The target is the Thoeris protein ThsB TIR-like domain-containing protein, from bacteria.

Target sequence: MGLARAFVGFSSTDIHNYRLMQAWKANSNIDFNFADCQLNSALNSQSEVYIKRKCRERINMAGKYLMLIGKDTRSRHKYVRWEAEVAIEKGCTIIGVNLDGSRYMVKETCPPIIRDIGAIFVPFLPKIIAYAIENYSMANDNDNYHYLEHIYTSLGYK

Starting minibinder sequence: GKAAKEKLKKQLAFLRMLKGAIKLIPEIYSEMIKNAKSEEQKENAIEVAIDNLKFFTELFFKTIKKIIEDGKKDGLDMKEVIKNIEEIINEN

Backbone model:
């Protein structure tokens, strides 16, 4: 494997999108190395301390954190937020994945925890997500980033 | 042999999972398309749905081809292999 492991955070409402991502792994010429903190942690405890400890154990190996941004992700104040806090604490590259297909940060759906911190935003498309995982490094500034159209064209998107 | 039958079981389970993904994408994205606030949002959601459907549909048929090729190579009862594939194709 030549790619860093990417940890994926998501609202339980979006579990089906995460399952689609797992299926992408089955046919990628680029190894997706996805793991998540959420399912295993939720089985035994709802405490912030416990959840963050489990995330710290798992995220130590990743270096990349993908947040699936669906319709209710912004309103989640527990597990997804706590995972993002740990990922930011660990200096992970933060990638926001718009499930609605938007190519840039959308204020109405983006959780405040990953807004204005130098993260990049991409739609729920396999090739652009793989591209971001491989090529993006966190900017450590107060901006939100997105790829220009020619990157999408080079990957075979419109 | 036993190893070949276990391989087939795994391939059929994978095929079933791919069919599930193909069925799931319209369910997820029809609501997003309906509730889109702008033409741009609608176009974006449609693009994601189409690209993911294309991805899984291509993989679904490639997997069927692989199952058939491997079954022949491994000396499996091809009547049974085809029956198993047909059952997955015809599942609701």
């Amino acid at each position: 494997m030549g790619l860093a492991r990417a940890f994926v955070g998501f609202s339980s409402t979006d579990i089906h999108n995460y399952r689609l991502m797992q299926a992408w792994k089955a046919n990628s010429n680029i190894d997706f190395n996805f793991a998540d903190c959420q399912l295993n942690s939720a089985l035994n405890s709802q405490s912030e301390v416990y959840i963050k400890r489990k995330c710290r154990e798992r995220i130590n190996m990743a270096g990349k954190y993908l947040m699936l941004i669906g319709k209710d992700t912004r309103s989640r104040h527990k597990y997804v937020r706590w995972e993002a806090e740990v990922a930011i604490e660990k200096g992970c590259t933060i990638i926001g994945v718009n499930l609605d297909g938007s190519r840039y940060m959308v204020k109405e759906t983006c959780p405040p925890i990953i807004r204005d911190i130098g993260a990049i935003f991409v739609p729920f498309l396999p090739k652009i997500i793989a591209y971001a995982i491989e090529n993006y490094s966190m900017a450590n500034d107060n901006d939100n980033y997105h790829y220009l159209e020619h990157i999408y064209t080079s990957l075979g998107y419109k | 042999g036993k190893a070949a039958k276990e391989k087939l079981k795994k391939q059929l389970a994978f095929l079933r999972m791919l069919k599930g993904a193909i069925k799931l994408i319209p369910e997820i994205y029809s609501e997003m398309i309906k509730n889109a606030k702008s033409e741009e949002q609608k176009e974006n959601a449609i693009e994601v749905a189409i690209d993911n459907l294309k991805f899984f549909t291509e993989l679904f048929f490639k997997t069927i081809k692989k199952i058939i090729e491997d079954g022949k190579k491994d000396g499996l009862d091809m009547k049974e292999v085809i029956k198993n594939i047909e059952e997955i194709i015809n599942e609701n």

All structures and binding changes described here are computational predictions, not experimental observations.

## Variant 1: A21S, P26V and D51E

The starting binder receives A21->S, P26->V and D51->E. In its first helix, A21 grazes target L20 and P26 makes no lasting contact; in its second, D51 rests against target L125 and Y157.

The combination is predicted to strengthen binding and becomes the current lead. S21 lightly touches target L20 and A23, V26 stays off the target, and E51 keeps the aspartate's partners. With contacts so similar, relief of proline strain in the helix may contribute, but no mutation can be credited alone.

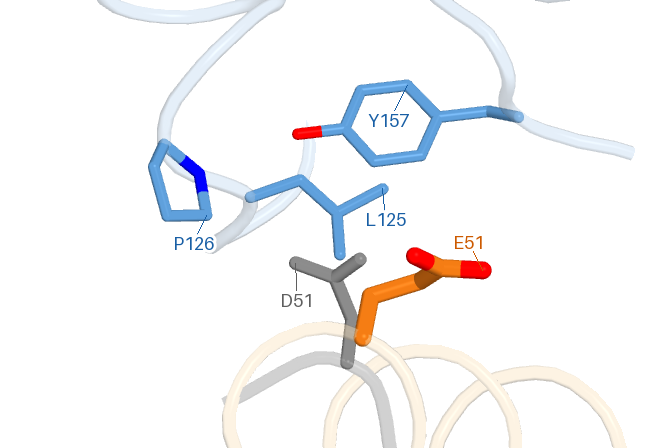
D51->E beside target L125, P126 and Y157, with the old side chain in gray, the new one in orange and target residues in blue. Here and below, any dashes link polar atoms that lie close in one sampled model; the text counts only contacts that most of the models share.

## Variant 2: N44K

N44->K alters a second-helix residue of the binder that lies against G101 in a target loop.

This mutation is expected to reduce affinity sharply. The lysine still meets G101, but it brings a positive charge close to target R103, and repulsion between the two is the likely cause.

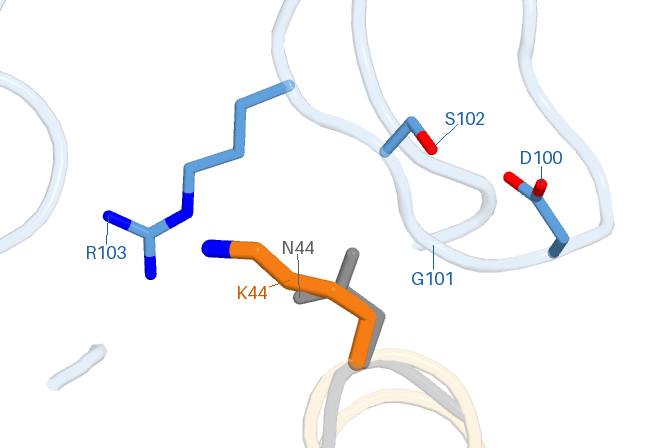
N44->K with target D100, G101, S102 and R103.

## Variant 3: L24F, I28L, E51Y and N52Y

The binder mutations are L24->F, I28->L, E51->Y and N52->Y. L24 and I28 lean on target H16, E51 contacts target L125 and Y157, and N52 hydrogen-bonds to target W24 and the backbone of F124.

The predicted effect is strongly negative, and no reliable bound arrangement emerges. The added aromatic rings may crowd the interface, although the individual contributions cannot be separated.

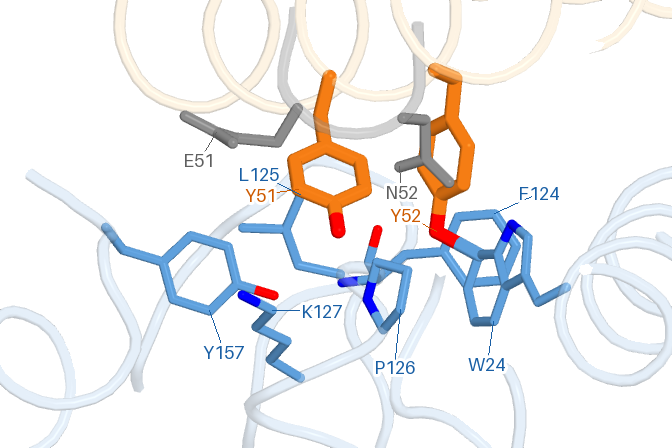
N52->Y and E51->Y near target W24, F124, L125, P126 and Y157.

## Variant 4: V48I, F56M and L59V

V48->I, F56->M and L59->V all fall in the binder's second helix. V48 sits against target F124 and L125, F56 covers target L20, A23 and W24, and L59 has no persistent partner in the current lead.

Predicted binding is greatly reduced, and the binder's placement becomes uncertain. All the replacements are hydrophobic, which suggests that shape matters here as well as nonpolar character.

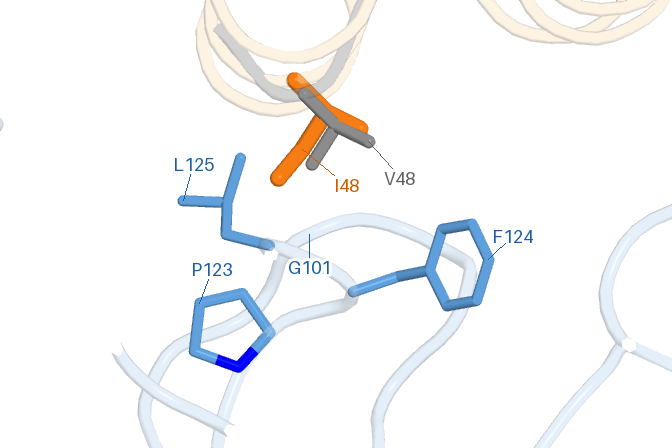
V48->I with target G101, P123, F124 and L125.

## Variant 5: N52G

N52->G removes the binder side chain at a position that hydrogen-bonds to target W24 and the backbone of F124.

The mutation is predicted to be harmless, though it brings no gain and is not retained. G52 makes no stable contact with the target. The hydrogen bonds therefore seem dispensable, perhaps because they only just repay the cost of taking an amide out of water.

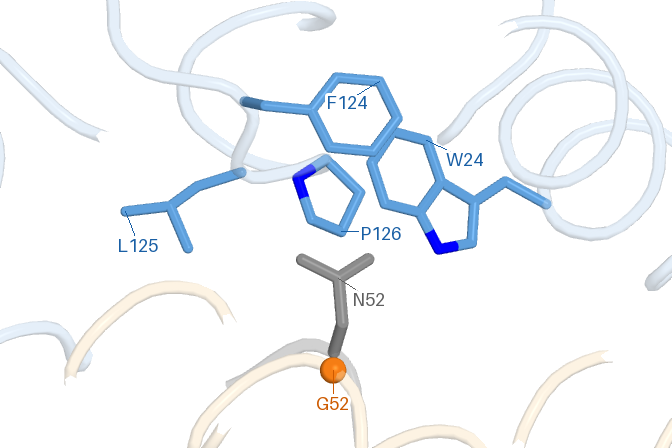
N52->G with target W24, F124, L125 and P126.

## Variant 6: I25Q, E47M and L59M

This variant combines I25->Q, E47->M and L59->M. Binder I25 contacts target L20, E47 forms a salt bridge with target R103, and L59 has no regular contact.

Together they are predicted to be very harmful, leaving no trustworthy model of the complex. Methionine cannot form the salt bridge, and glutamine is a polar partner for a leucine; either could contribute.

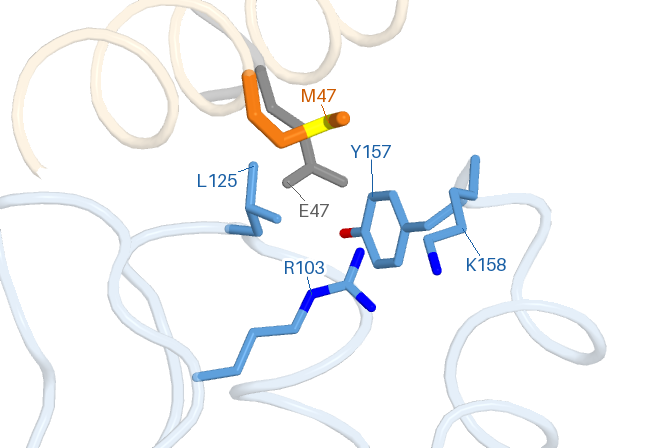
E47->M with target R103, L125, Y157 and K158.

## Variant 7: F14T

F14->T replaces a first-helix aromatic residue of the binder that rests on target A26.

The change is predicted to be helpful, and this variant becomes the current lead. T14 has no sustained contact with the target, so the contacts do not explain the gain. Possibly the large ring is awkward to accommodate beside this loop.

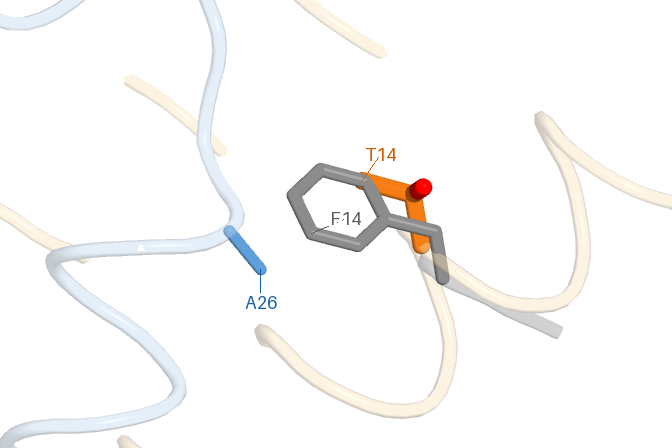
F14->T beside target A26.

## Variant 8: S21Y, I25L, Y29A and L59A

The binder takes S21->Y, I25->L, Y29->A and L59->A. S21 brushes target L20 and A23, I25 meets L20, and Y29 hydrogen-bonds to target N17 and the backbone of L99. In the current lead, L59 contacts target N27 and N29.

Predicted binding is much reduced, with no dependable docking geometry. Alanine cannot supply the hydrogen bonds of Y29, and tyrosine may be too large for position 21, but the causes remain entangled.

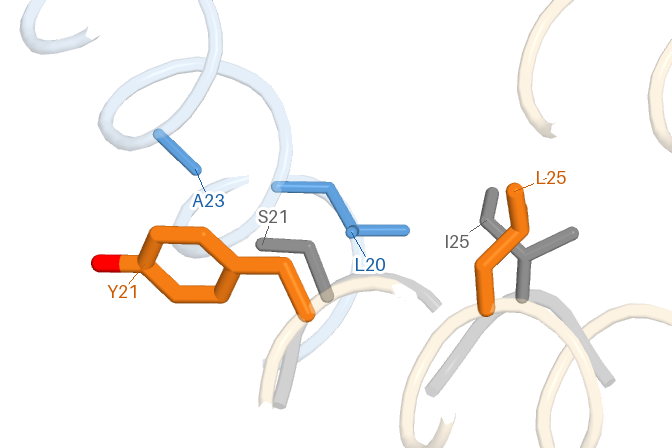
S21->Y and I25->L beside target L20 and A23.

## Variant 9: I25N, E40D and F55K

Here the binder mutations are I25->N, E40->D and F55->K. I25 lies against target L20, E40 hydrogen-bonds to target Y104, and F55 nestles among target W24, I30 and P126.

The set is expected to reduce affinity severely, and the bound structure cannot be assigned with confidence. Putting a charged lysine into that nonpolar cluster is a plausible cause, though the shorter acid at 40 and the amide at 25 may also matter.

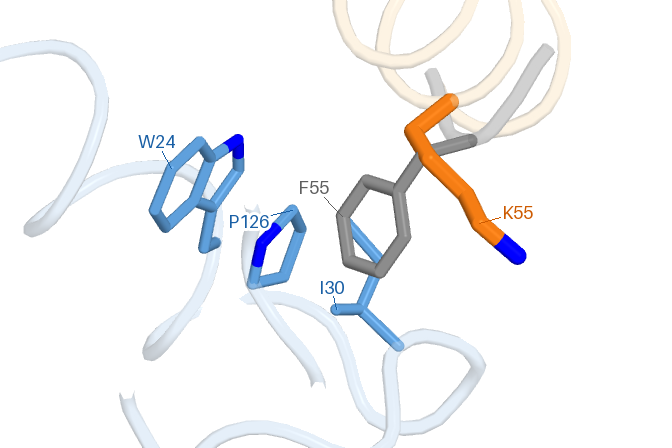
F55->K with target W24, I30 and P126.

## Variant 10: M17S, Y29S, V48L and E51Q

M17->S, Y29->S, V48->L and E51->Q span both contacting helices of the binder. M17 touches target A23, and Y29 hydrogen-bonds to target N17 and the L99 backbone. V48 contacts target F124 and L125, while E51 meets L125 and Y157.

These mutations are predicted to weaken binding greatly, and no convincing complex forms in the model. The serines probably lack the reach of the residues they replace, and leucine may fit differently from valine; none is tested alone.

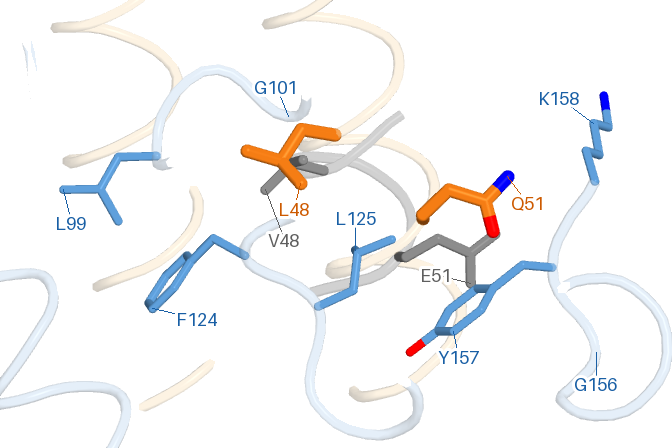
V48->L and E51->Q near target L99, G101, F124, L125 and Y157.

## Variant 11: G1S, I25T, K42R and A45L

This variant carries G1->S, I25->T, K42->R and A45->L. Binder G1 and K42 make no lasting target contact, I25 rests on target L20, and A45 only skims target D100.

Predicted binding is improved, and all the mutations pass into the current lead. L45 now presses against D100, T25 merely grazes L20, and S1 and R42 stay off the target. Binder I28 gains contact with target L20 and binder N52 with target F124 and P126, while binder M32 loses D100. The binder may be seated more snugly, although no single mutation is shown to be responsible.

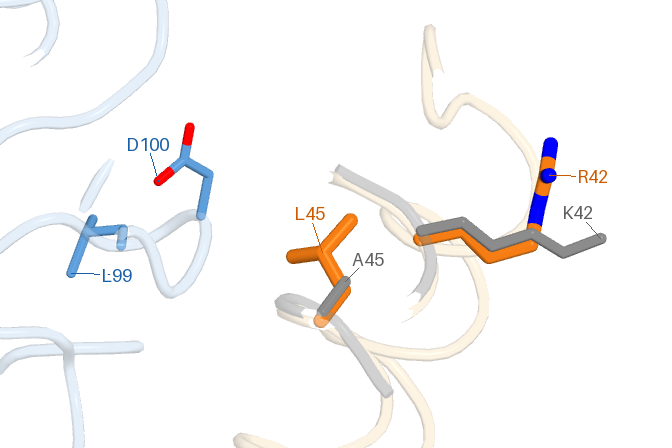
A45->L and K42->R with target L99 and D100.

## Variant 12: E40Q, E47S, F56M and L59Y

The binder's second helix receives E40->Q, E47->S, F56->M and L59->Y. E40 hydrogen-bonds to target Y104, and E47 pairs with target R103. F56 covers target L20, A23 and W24, and L59 touches target N27.

The predicted effect is markedly negative. Q40 and S47 lose their partners, and M56 keeps only W24. Y59 reaches target N29 and I30 and hydrogen-bonds to the backbone of D31. Elsewhere, binder V48 trades target F124 for G101, and the hydrogen bonds from binder Y29 to target N17 and from binder N52 to target W24 disappear. The new contacts apparently cannot offset such widespread losses.

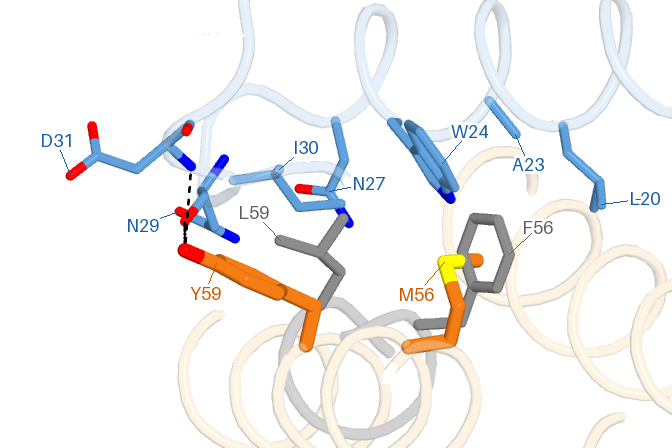
L59->Y and F56->M with target L20, A23, W24, N27, N29, I30 and D31.

## Variant 13: L18I, S21A, M32R and E51D

The binder mutations are L18->I, S21->A, M32->R and E51->D. L18 lightly touches target A23 and A26, and S21 grazes target L20 and A23. M32 lies on target L99, and E51 on target L125 and Y157.

Predicted binding is essentially unchanged, so the current lead stays. I18 settles against A26, while A21 and D51 keep their predecessors' contacts. R32 gives up L99 for a salt bridge with target D14 and a hydrogen bond to target N17, and binder I28 loses target L20. The polar gains may simply balance the lost nonpolar contact.

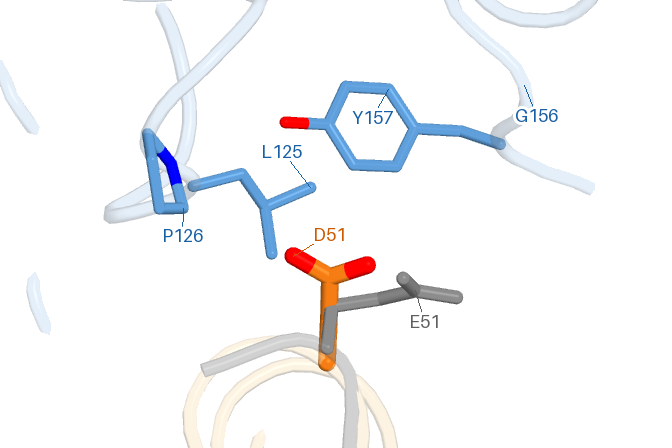
E51->D with target L125, P126, G156 and Y157.

## Variant 14: K37S, Q41D and L45I

K37->S alters a binder loop residue with no regular target contact. It comes with Q41->D and L45->I in the second helix, where Q41 brushes target D100 and L45 rests against it.

The variant is predicted to weaken binding drastically and yields no credible bound structure. D41 could repel the like-charged D100, and the β-branched isoleucine may not fit as leucine does. Neither explanation is isolated.

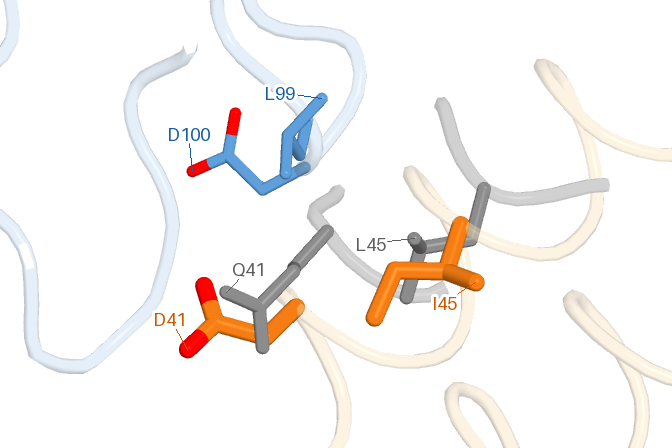
L45->I and Q41->D beside target L99 and D100.

## Variant 15: N52V

In the current lead, binder N52 hydrogen-bonds to target W24 and the F124 backbone and lies against F124 and P126. N52->V makes this position nonpolar.

The mutation is predicted to be harmful, and V52 contacts only W24. Since glycine is tolerated here in an earlier lead, lost hydrogen bonds are unlikely to be the whole reason. Valine may fit poorly, or shield the target's polar groups from water without pairing with them.

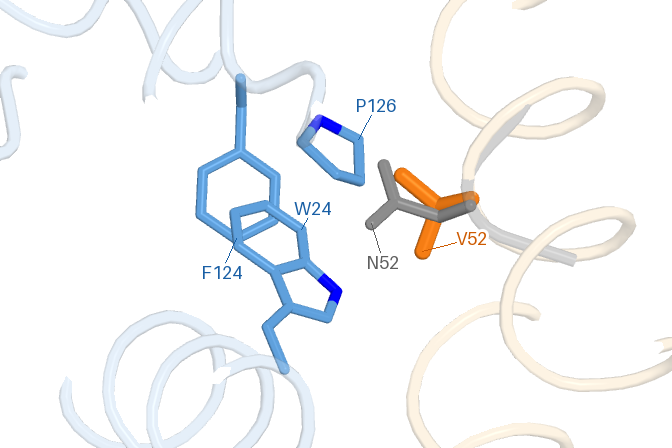
N52->V with target W24, F124 and P126.

## Variant 16: S21Q

S21->Q lengthens a first-helix side chain of the binder that makes only glancing contact with target L20 and A23.

This single change is expected to reduce affinity greatly, and the model no longer places the binder with any certainty. Alanine and serine both work here, whereas the glutamine and tyrosine variants fare badly. The likely reason is limited room where the binder helix passes the target helix.

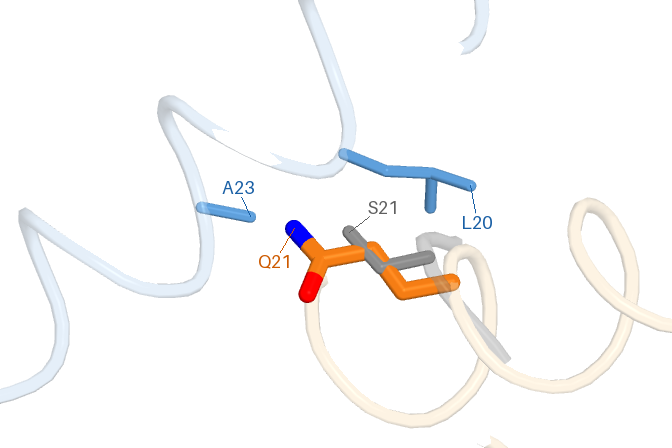
S21->Q beside target L20 and A23.

## Variant 17: E47K

E47->K reverses the charge of the binder residue that forms a salt bridge with target R103.

The predicted effect is negative, and the mutation is not kept. K47 only grazes target K158. Binder I28 gains contact with target N17, but binder N52 no longer rests against target F124 and P126. Loss of the ion pair in a positively charged neighborhood probably explains the decline, consistent with the poor showing of the variants carrying methionine or serine here.

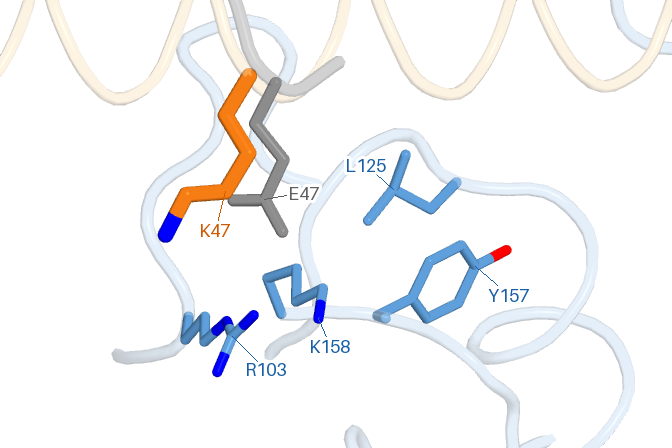
E47->K with target R103, L125, Y157 and K158.

## The resulting design and the target's preferences

The best design overall is variant 11, which carries G1->S, F14->T, A21->S, I25->T, P26->V, K42->R, A45->L and D51->E. Its predicted binding is much stronger than that of the starting binder, and its interface is modelled with confidence.

Final sequence: SKAAKEKLKKQLATLRMLKGSIKLTVEIYSEMIKNAKSEEQRENLIEVAIENLKFFTELFFKTIKKIIEDGKKDGLDMKEVIKNIEEIINEN

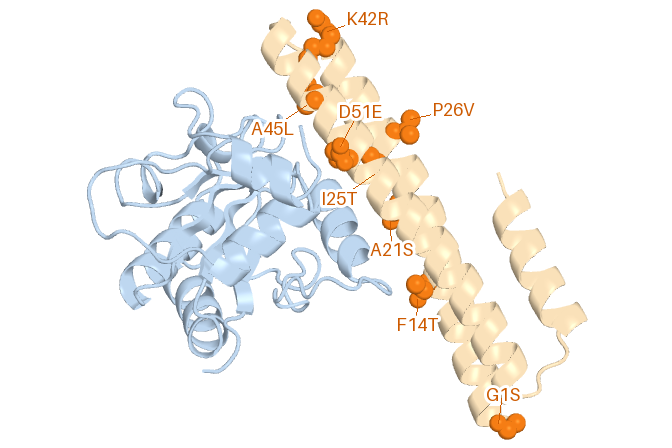
The whole final complex, with the target in pale blue, the binder in pale orange and side chains that differ from the start as orange spheres.

The predictions favor a closely fitted nonpolar center. Binder F55 and F56 cover target W24 and its neighbors, V48 meets target F124 and L125, and M17, L24 and I28 lie along the target helix bearing H16, L20 and A23. Around this center, binder Y29 hydrogen-bonds to target N17 and the L99 backbone, E40 hydrogen-bonds to target Y104, and L45 rests on target D100. Retaining these side chains is the cautious choice, although the evidence comes from combined mutations.

Single mutations give firmer guidance. The predictions favor alanine or serine at binder position 21, threonine over phenylalanine at 14, and glutamate at 47 opposite target R103. Binder position 52 accepts asparagine or glycine, and 51 appears to accept either acidic residue. The things to avoid are a long or bulky side chain at 21, valine at 52, and positive charge at 44 or 47, where the binder faces the target's R103.